The target is methylated-DNA--protein-cysteine methyltransferase from the Terrabacteria group.

Target sequence: MKGSYLSPLGYVNFEVNEGGLIHMFFDDAPYRNDEDSLVLKVNQSLDAYFKHQKETFELPIQFEKGTPFQKEVWAALLKIPFGHTKSYQDIAHMIGKPKAIRAVGQACKRNPIGIVVPCHRVIGKQGALTGYSGKDYIELKRQLLLHERVDVRDKRRTKKD

Starting minibinder sequence: MREYSDEELDRAQRRIARLAKSGDNDELYDVASNVIYSGDPRAARAVYRELRKLSRDGSFDAEKRRVIRELLRDARNVLR

The two are predicted to dock like this:
Amino acid sequence: MKGSYLSPLGYVNFEVNEGGLIHMFFDDAPYRNDEDSLVLKVNQSLDAYFKHQKETFELPIQFEKGTPFQKEVWAALLKIPFGHTKSYQDIAHMIGKPKAIRAVGQACKRNPIGIVVPCHRVIGKQGALTGYSGKDYIELKRQLLLHERVDVRDKRRTKKD
Amino acid sequence: MREYSDEELDRAQRRIARLAKSGDNDELYDVASNVIYSGDPRAARAVYRELRKLSRDGSFDAEKRRVIRELLRDARNVLR
């Protein structure tokens, strides 16, 4: 089952199965909303999030794909509250693999359920939100953090002319 | 924590070699790093040995060689 929500940042496409939400990503080509109770619930949850009515997504999720390591990372991301951030090093420590900082970054990039699994709350180089061609992943991350009222400082832009 | 059998280690090495030769760079990284960070030091060592073997292969392009070098660094850090 598929759906789409028009957010202030563009269309959010998503997919659900019997186990829950399985994919979520920004795209320029919206899905049609299927008639399904979970599709409706996902749309309502996104609307509440973007309108500052709720800070949590009380949605069933299922990771259909991914390595065990990637799933450990994504589970750790789910523990980061709205309006808070962690470093890639923090996530590596949370999963008991403190030397895995680069691999954590790659797992964030592979996140199949953007927004709800909050890879945008991890501060560092690229936190991955999958997007359609022409979307800037760094800019989407910044906009989601600004939505959550996080003071974002980009070290790569501290000396911008 | 994951414990690998000898047969599983052999399969992991063969899969990594295949992905290096003809596979996607992202898939190579994801598969190898999952084994490296499994918590089984024998598995990390087996992957390290395969990656060292692959790093001596002059037929890979620059991007594949970079991925292999990154994975070698990850494996060394775990085995240290």

All structures and outcomes here are computed predictions, and none has been tested by experiment.

Q: The first step mutates the binder's Asn77 to Ser. Asn77, in helix 4, hydrogen-bonds through its backbone to the target's Lys99. Is this variant predicted to bind more strongly?

A: No, it appears comparable, so the starting design stays. Serine keeps the same bond, which probably needs little help from the side chain.

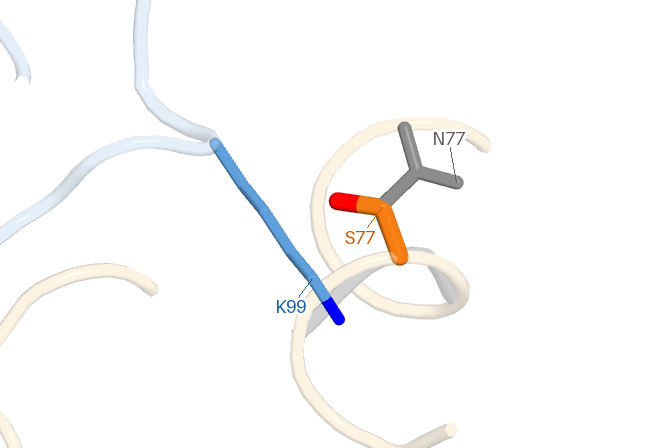
Asn77 to Ser beside the target's Lys99, with the old side chain gray, the new one orange and target residues blue. These views use one predicted model apiece and draw its polar contacts as dashes; a bond that most other predictions lack is treated as absent in the text.

Q: The binder's Tyr37, in helix 2, rests against the target's Phe69, Lys99, Ala100 and Ala103. It hydrogen-bonds to the Lys99 backbone and, through its own backbone, to Lys97. What is the likely effect of Tyr37 to Ala?

A: Likely a large loss in binding. The variant cannot be placed reliably on the target, presumably because a methyl group leaves bare the surface that the ring covered.

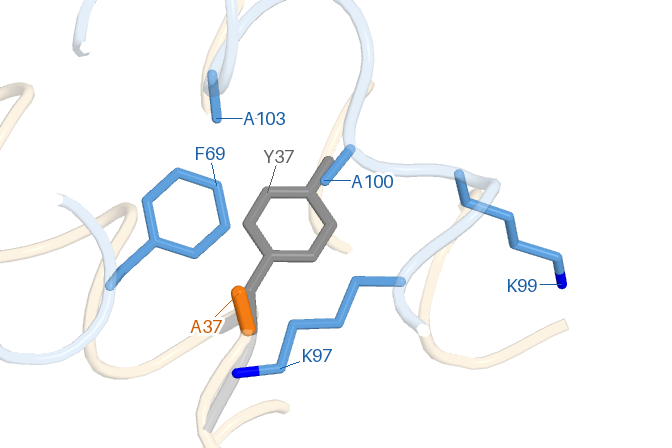
Tyr37 to Ala, laid onto the earlier design's pose, with the target's Phe69, Lys97, Lys99, Ala100 and Ala103.

Q: With Asn77 to Trp, at the binder position whose backbone bonds to the target's Lys99, would a firmer hold be expected?

A: No, a far weaker one. Tryptophan lies against Lys99 and bonds to its backbone, but the binder's Tyr37 loses its own contacts with Lys99, and its Tyr29 loses a bond to the target's Ala103 backbone. The bulky ring seems to displace more useful interactions.

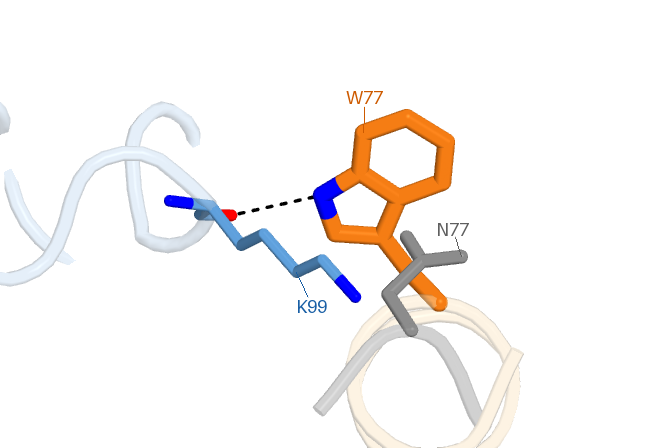
Asn77 to Trp, with the target's Lys99.

Q: The binder's Asn34, in helix 2, touches the target's Thr67 and Phe69 and hydrogen-bonds to the Phe69 backbone. Is the Asn34 to Glu variant predicted to bind more strongly?

A: No, it appears to bind much more weakly. Glutamate keeps the backbone bond, adds one to Thr67 and lies against Pro68 instead of Phe69, while the binder's Asp26 gains a backbone bond to the target's Arg110. These contacts do not explain the loss, though the longer side chain may fit poorly.

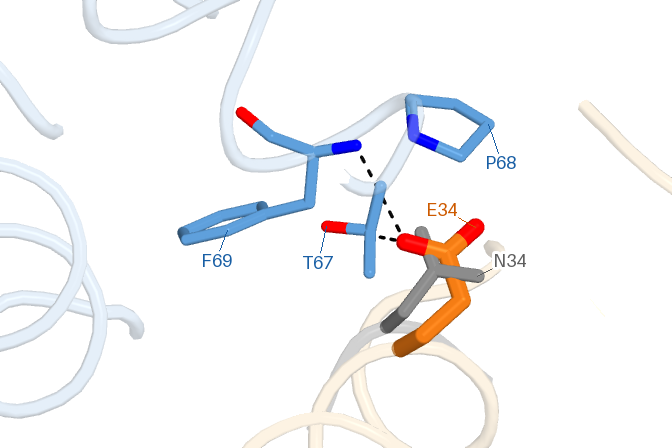
Asn34 to Glu, with the target's Thr67, Pro68 and Phe69.

Q: What is the likely effect of Tyr37 to Leu, replacing the binder ring that covers the target's Phe69, Lys99, Ala100 and Ala103?

A: Likely a large drop in binding, with no trustworthy bound arrangement. Hydrophobicity alone seems insufficient, as leucine lacks the reach and flat face of an aromatic ring.

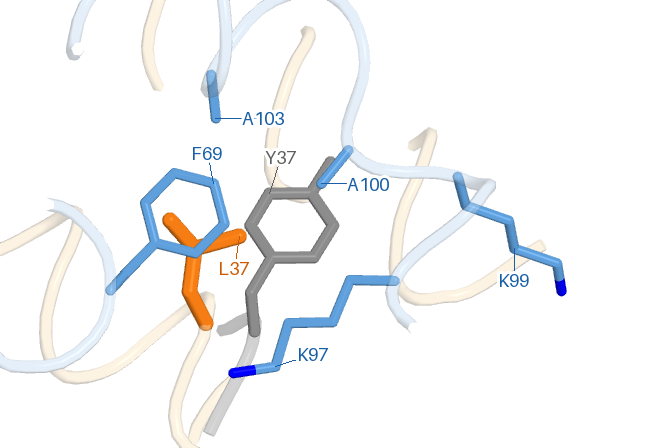
Tyr37 to Leu, with the target's Phe69, Lys97, Lys99, Ala100 and Ala103.

Q: The binder's Asn34 meets the target's Thr67 and Phe69. With Asn34 to Asp, would the binder be expected to hold on more firmly?

A: Yes, more firmly, and this becomes the best design so far. Aspartate keeps those contacts and the bond to the Phe69 backbone, and the binder's Arg2 now touches the target's Pro68. Phe69 sits near the start of a target helix, where exposed backbone NH groups welcome negative charge. Aspartate may supply that charge without glutamate's extra length.

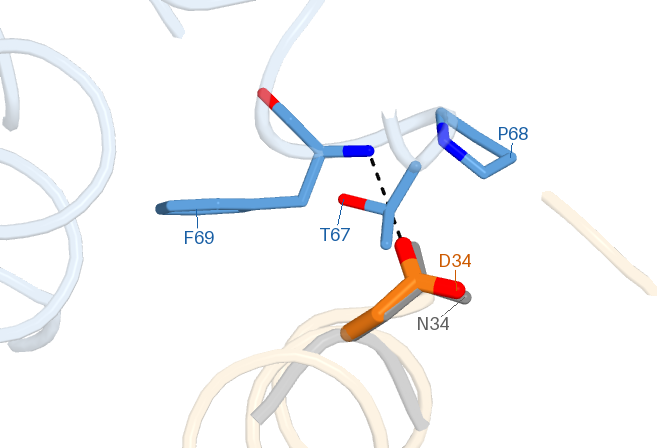
Asn34 to Asp, with the target's Thr67, Pro68 and Phe69.

Q: The binder now carries Asp34, set against the target's Thr67 and Phe69. Is the Asp34 to Tyr variant predicted to bind more strongly?

A: No, it appears far weaker, and its position on the target is uncertain. A large ring probably cannot fit where the short carboxylate meets the backbone.

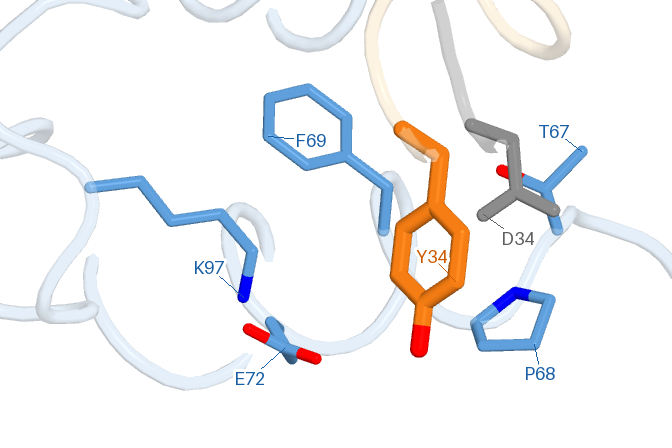
Asp34 to Tyr, with the target's Thr67, Pro68, Phe69, Glu72 and Lys97.

Q: What is the likely effect of Asp34 to Thr, at the binder residue that bonds to the target's Phe69 backbone?

A: Likely a steep loss in binding, and no dependable complex emerges. Threonine is small and polar, but its branched shape and hydroxyl may be unable to reproduce the bond made by aspartate or asparagine.

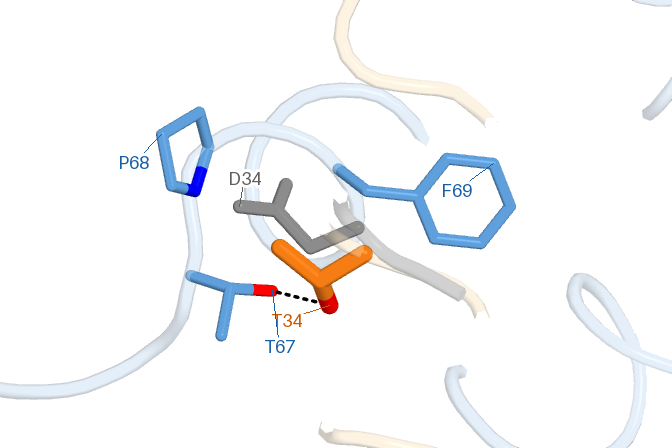
Asp34 to Thr, with the target's Thr67, Pro68 and Phe69.

Q: The binder's Asp74, in helix 4, forms a salt bridge with the target's Arg102 in the starting design but only grazes it in the best design so far. Would Asp74 to Ile be expected to give a firmer hold?

A: No, a much looser one. Isoleucine makes no lasting contact with the target. So faint a lost contact hardly explains the drop, although negative charge near Arg102 may help even at a distance.

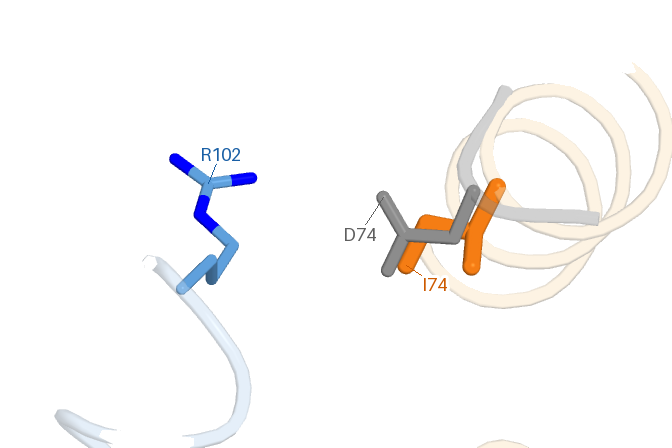
Asp74 to Ile, with the target's Arg102.

Q: The binder's Arg73, in helix 4, lies close to the like-charged Arg102 of the target. Is the Arg73 to Leu variant predicted to bind more strongly?

A: No, it appears comparable and is not kept. Leucine removes the like-charge pairing but finds no steady partner. Any repulsion was perhaps mild, since flexible arginines can turn toward water.

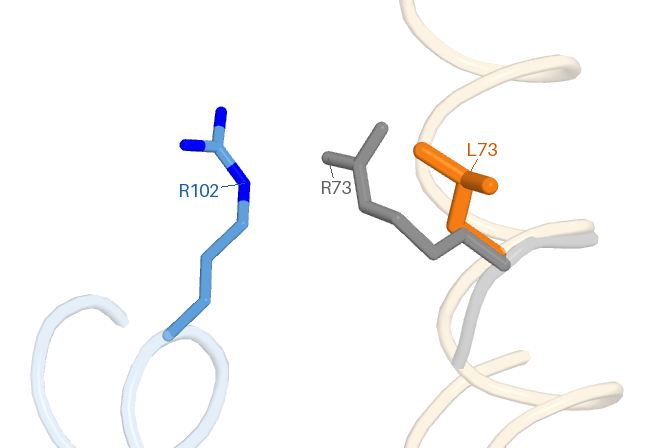
Arg73 to Leu, with the target's Arg102.

Q: The binder's Asp30, in helix 2, hydrogen-bonds to the target's Gln70 and forms a salt bridge with its Arg110. What is the likely effect of Asp30 to Gln?

A: Likely a major loss in binding, with no reliable placement on the target. Glutamine can hydrogen-bond, but it is longer and neutral, so losing the salt bridge is a plausible cause.

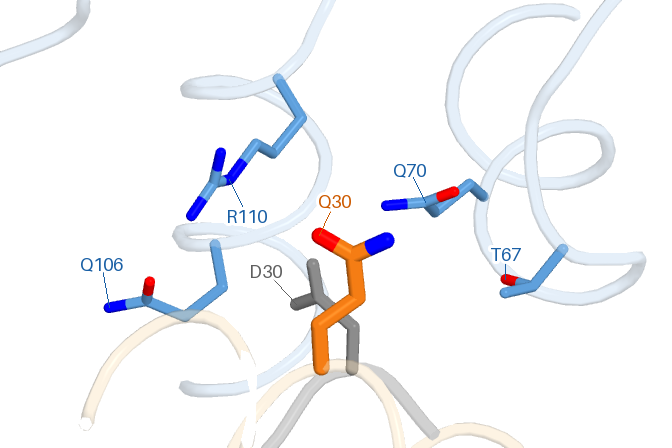
Asp30 to Gln, with the target's Thr67, Gln70, Gln106 and Arg110.

Q: The binder's Tyr37 covers the target's Phe69, Lys99, Ala100 and Ala103 and bonds to Lys97 and Lys99. Would Tyr37 to Trp be expected to tighten the hold?

A: No, it holds about as firmly as before, and tyrosine stays. Tryptophan keeps Phe69, Lys99, Ala100 and the bond to Lys97, but gives up Ala103 and the bond to the Lys99 backbone. Set beside alanine and leucine, this suggests that a broad aromatic face matters more than the hydroxyl.

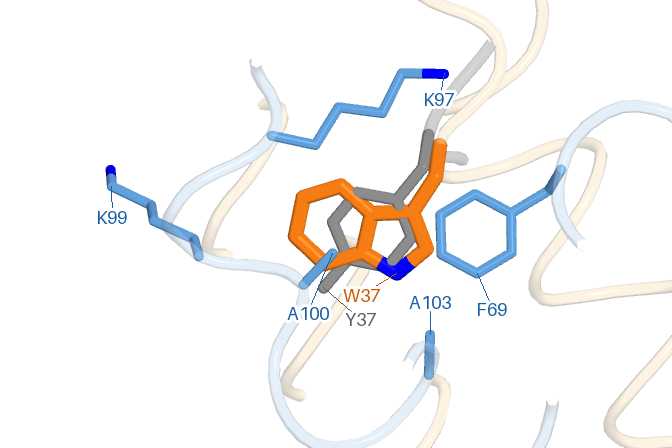
Tyr37 to Trp, with the target's Phe69, Lys97, Lys99, Ala100 and Ala103.

Q: The binder's Glu70, in helix 4, leans against the target's Arg102. Is the Glu70 to Gln variant predicted to bind more strongly?

A: Yes, it appears to bind more strongly and becomes the best design so far. Glutamine stays against Arg102 and adds a hydrogen bond to it. The binder's Asp26 and Asp30 both gain bonds to the target's Gln106, while Asp26 loses its contact and salt bridge with Arg110. The gain may come from this rearranged polar network, as charge alone would favor glutamate.

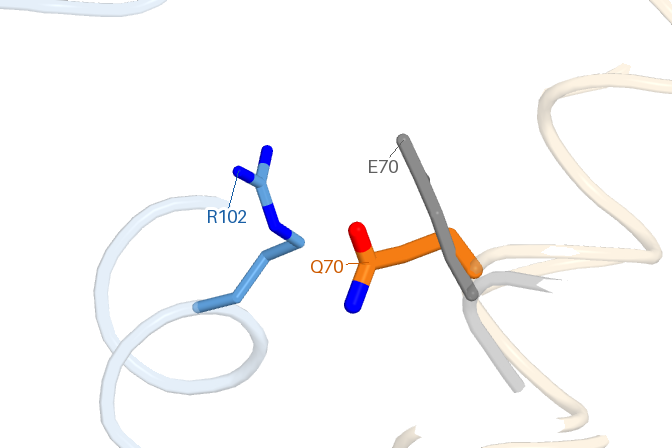
The binder's Glu70 to Gln, with the target's Arg102.

Q: The binder's Leu9, in helix 1, has no persistent contact with the target. What is the likely effect of Leu9 to Ile?

A: Likely no real change, so leucine stays. Isoleucine also makes no steady contact, and such a similar side chain probably disturbs little.

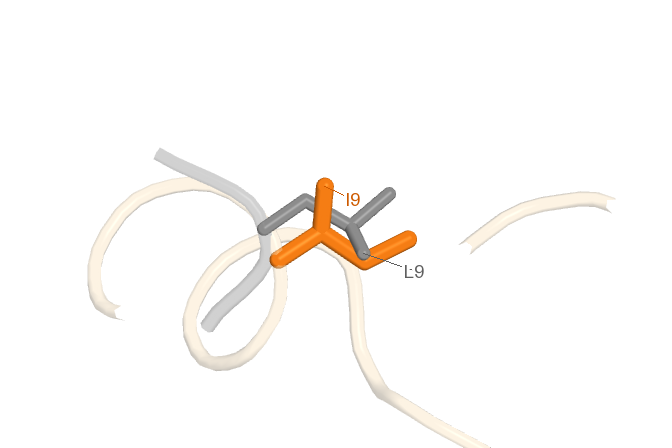
Leu9 to Ile, with no target residue close enough to be drawn.

Q: The binder's Asp30 now bonds to the target's Gln70 and Gln106 and pairs with Arg110. With Asp30 to Leu, would a firmer hold be expected?

A: No, a far weaker one, and the bound arrangement becomes uncertain. Leucine offers these polar partners neither charge nor hydrogen bonds. Together with the glutamine result, this suggests a need for the carboxylate.

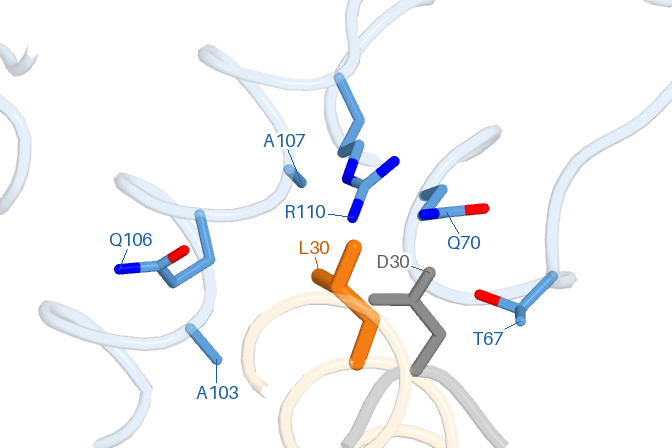
Asp30 to Leu, with the target's Thr67, Gln70, Ala103, Gln106, Ala107 and Arg110.

Q: The binder's Tyr29, in helix 2, lies against the target's Arg102, Ala103 and Gln106 and hydrogen-bonds to the Ala103 backbone. Is the Tyr29 to Phe variant predicted to bind more strongly?

A: No, it appears comparable, and tyrosine is retained. Phenylalanine loses the bond but covers the same residues, so the ring probably does most of the work.

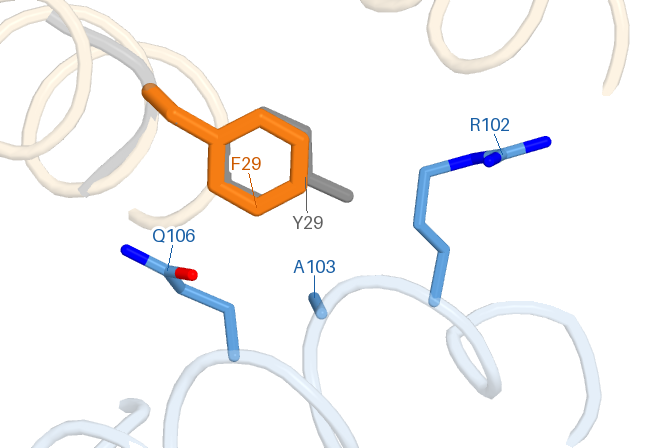
Tyr29 to Phe, with the target's Arg102, Ala103 and Gln106.

Q: The binder's Asp34 now touches the target's Thr67, Pro68 and Phe69 and still bonds to the Phe69 backbone. What is the likely effect of Asp34 to Ile?

A: Likely a large loss in binding, with no convincing fit to the target. Isoleucine is branched like threonine and cannot hydrogen-bond through its side chain, which probably leaves the target backbone without a partner.

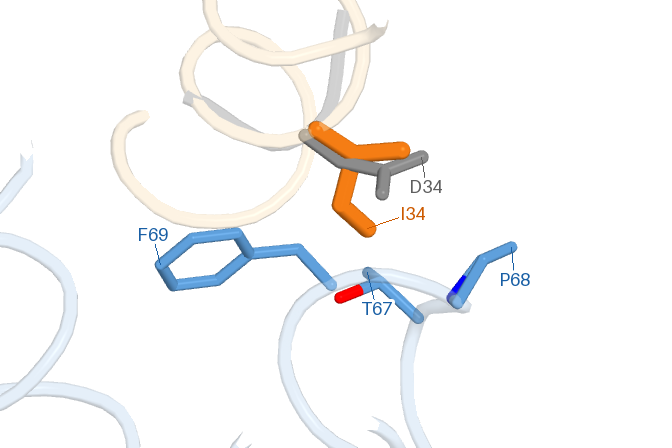
Asp34 to Ile, laid onto the earlier design's pose, with the target's Thr67, Pro68 and Phe69.

Q: The binder's Asn77 still bonds through its backbone to the target's Lys99. Would Asn77 to Gly be expected to give a firmer hold?

A: No, about as firm as before, so asparagine stays. The bond survives with no side chain at all, which supports the idea that only the backbone is needed here.

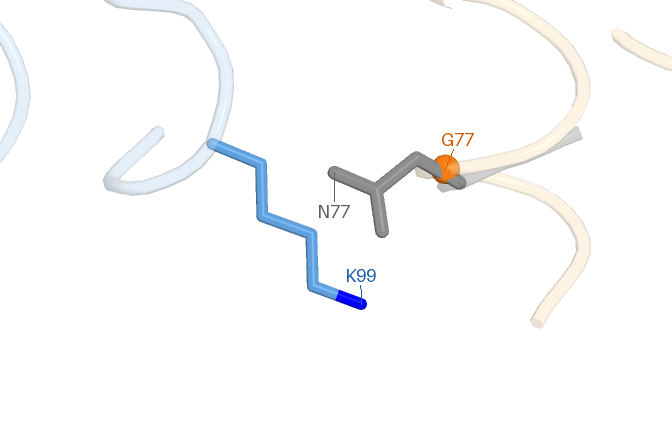
Asn77 to Gly, with the target's Lys99.

The best design overall carries Asn34 to Asp and Glu70 to Gln. It is predicted to bind far better than the starting design, and its interface is modelled with confidence.

Final sequence: MREYSDEELDRAQRRIARLAKSGDNDELYDVASDVIYSGDPRAARAVYRELRKLSRDGSFDAEKRRVIRQLLRDARNVLR

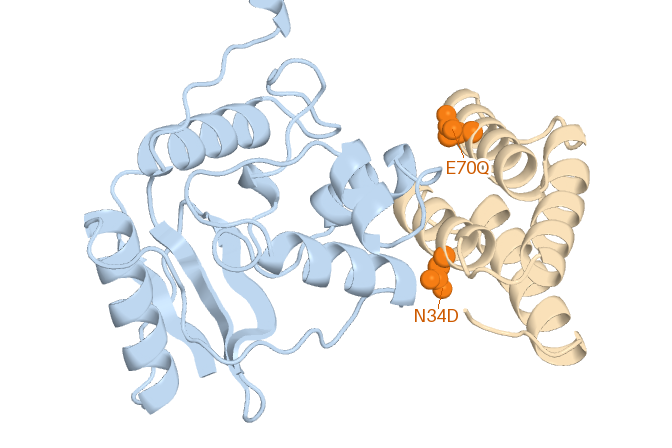
The whole final complex, with the target pale blue, the binder pale orange and the side chains that differ from the start as orange spheres.

The predictions favor a binder whose helix 2 carries the interface with aromatic rings and short acidic side chains. Position 37 wants a large ring, tyrosine or tryptophan, over the target's Phe69, Lys99 and Ala100. Position 29 accepts tyrosine or phenylalanine against Arg102, Ala103 and Gln106. Aspartate suits position 30, among the target's Gln70, Gln106 and Arg110, and position 34, at the Phe69 backbone, where asparagine comes second. The binder's Asp26, never mutated, ends up paired with the target's Gln106 and Lys109.

On helix 4, the predictions favor glutamine over glutamate at position 70 and aspartate over isoleucine at 74, both near the target's Arg102, and a small residue at 77. The mutations tried at binder positions 9 and 73 make little predicted difference. The choices to avoid are alanine or leucine at 37, glutamine or leucine at 30, longer, bulky or beta-branched side chains at 34, and a ring at 77 that crowds Tyr37 away from the target's Lys99.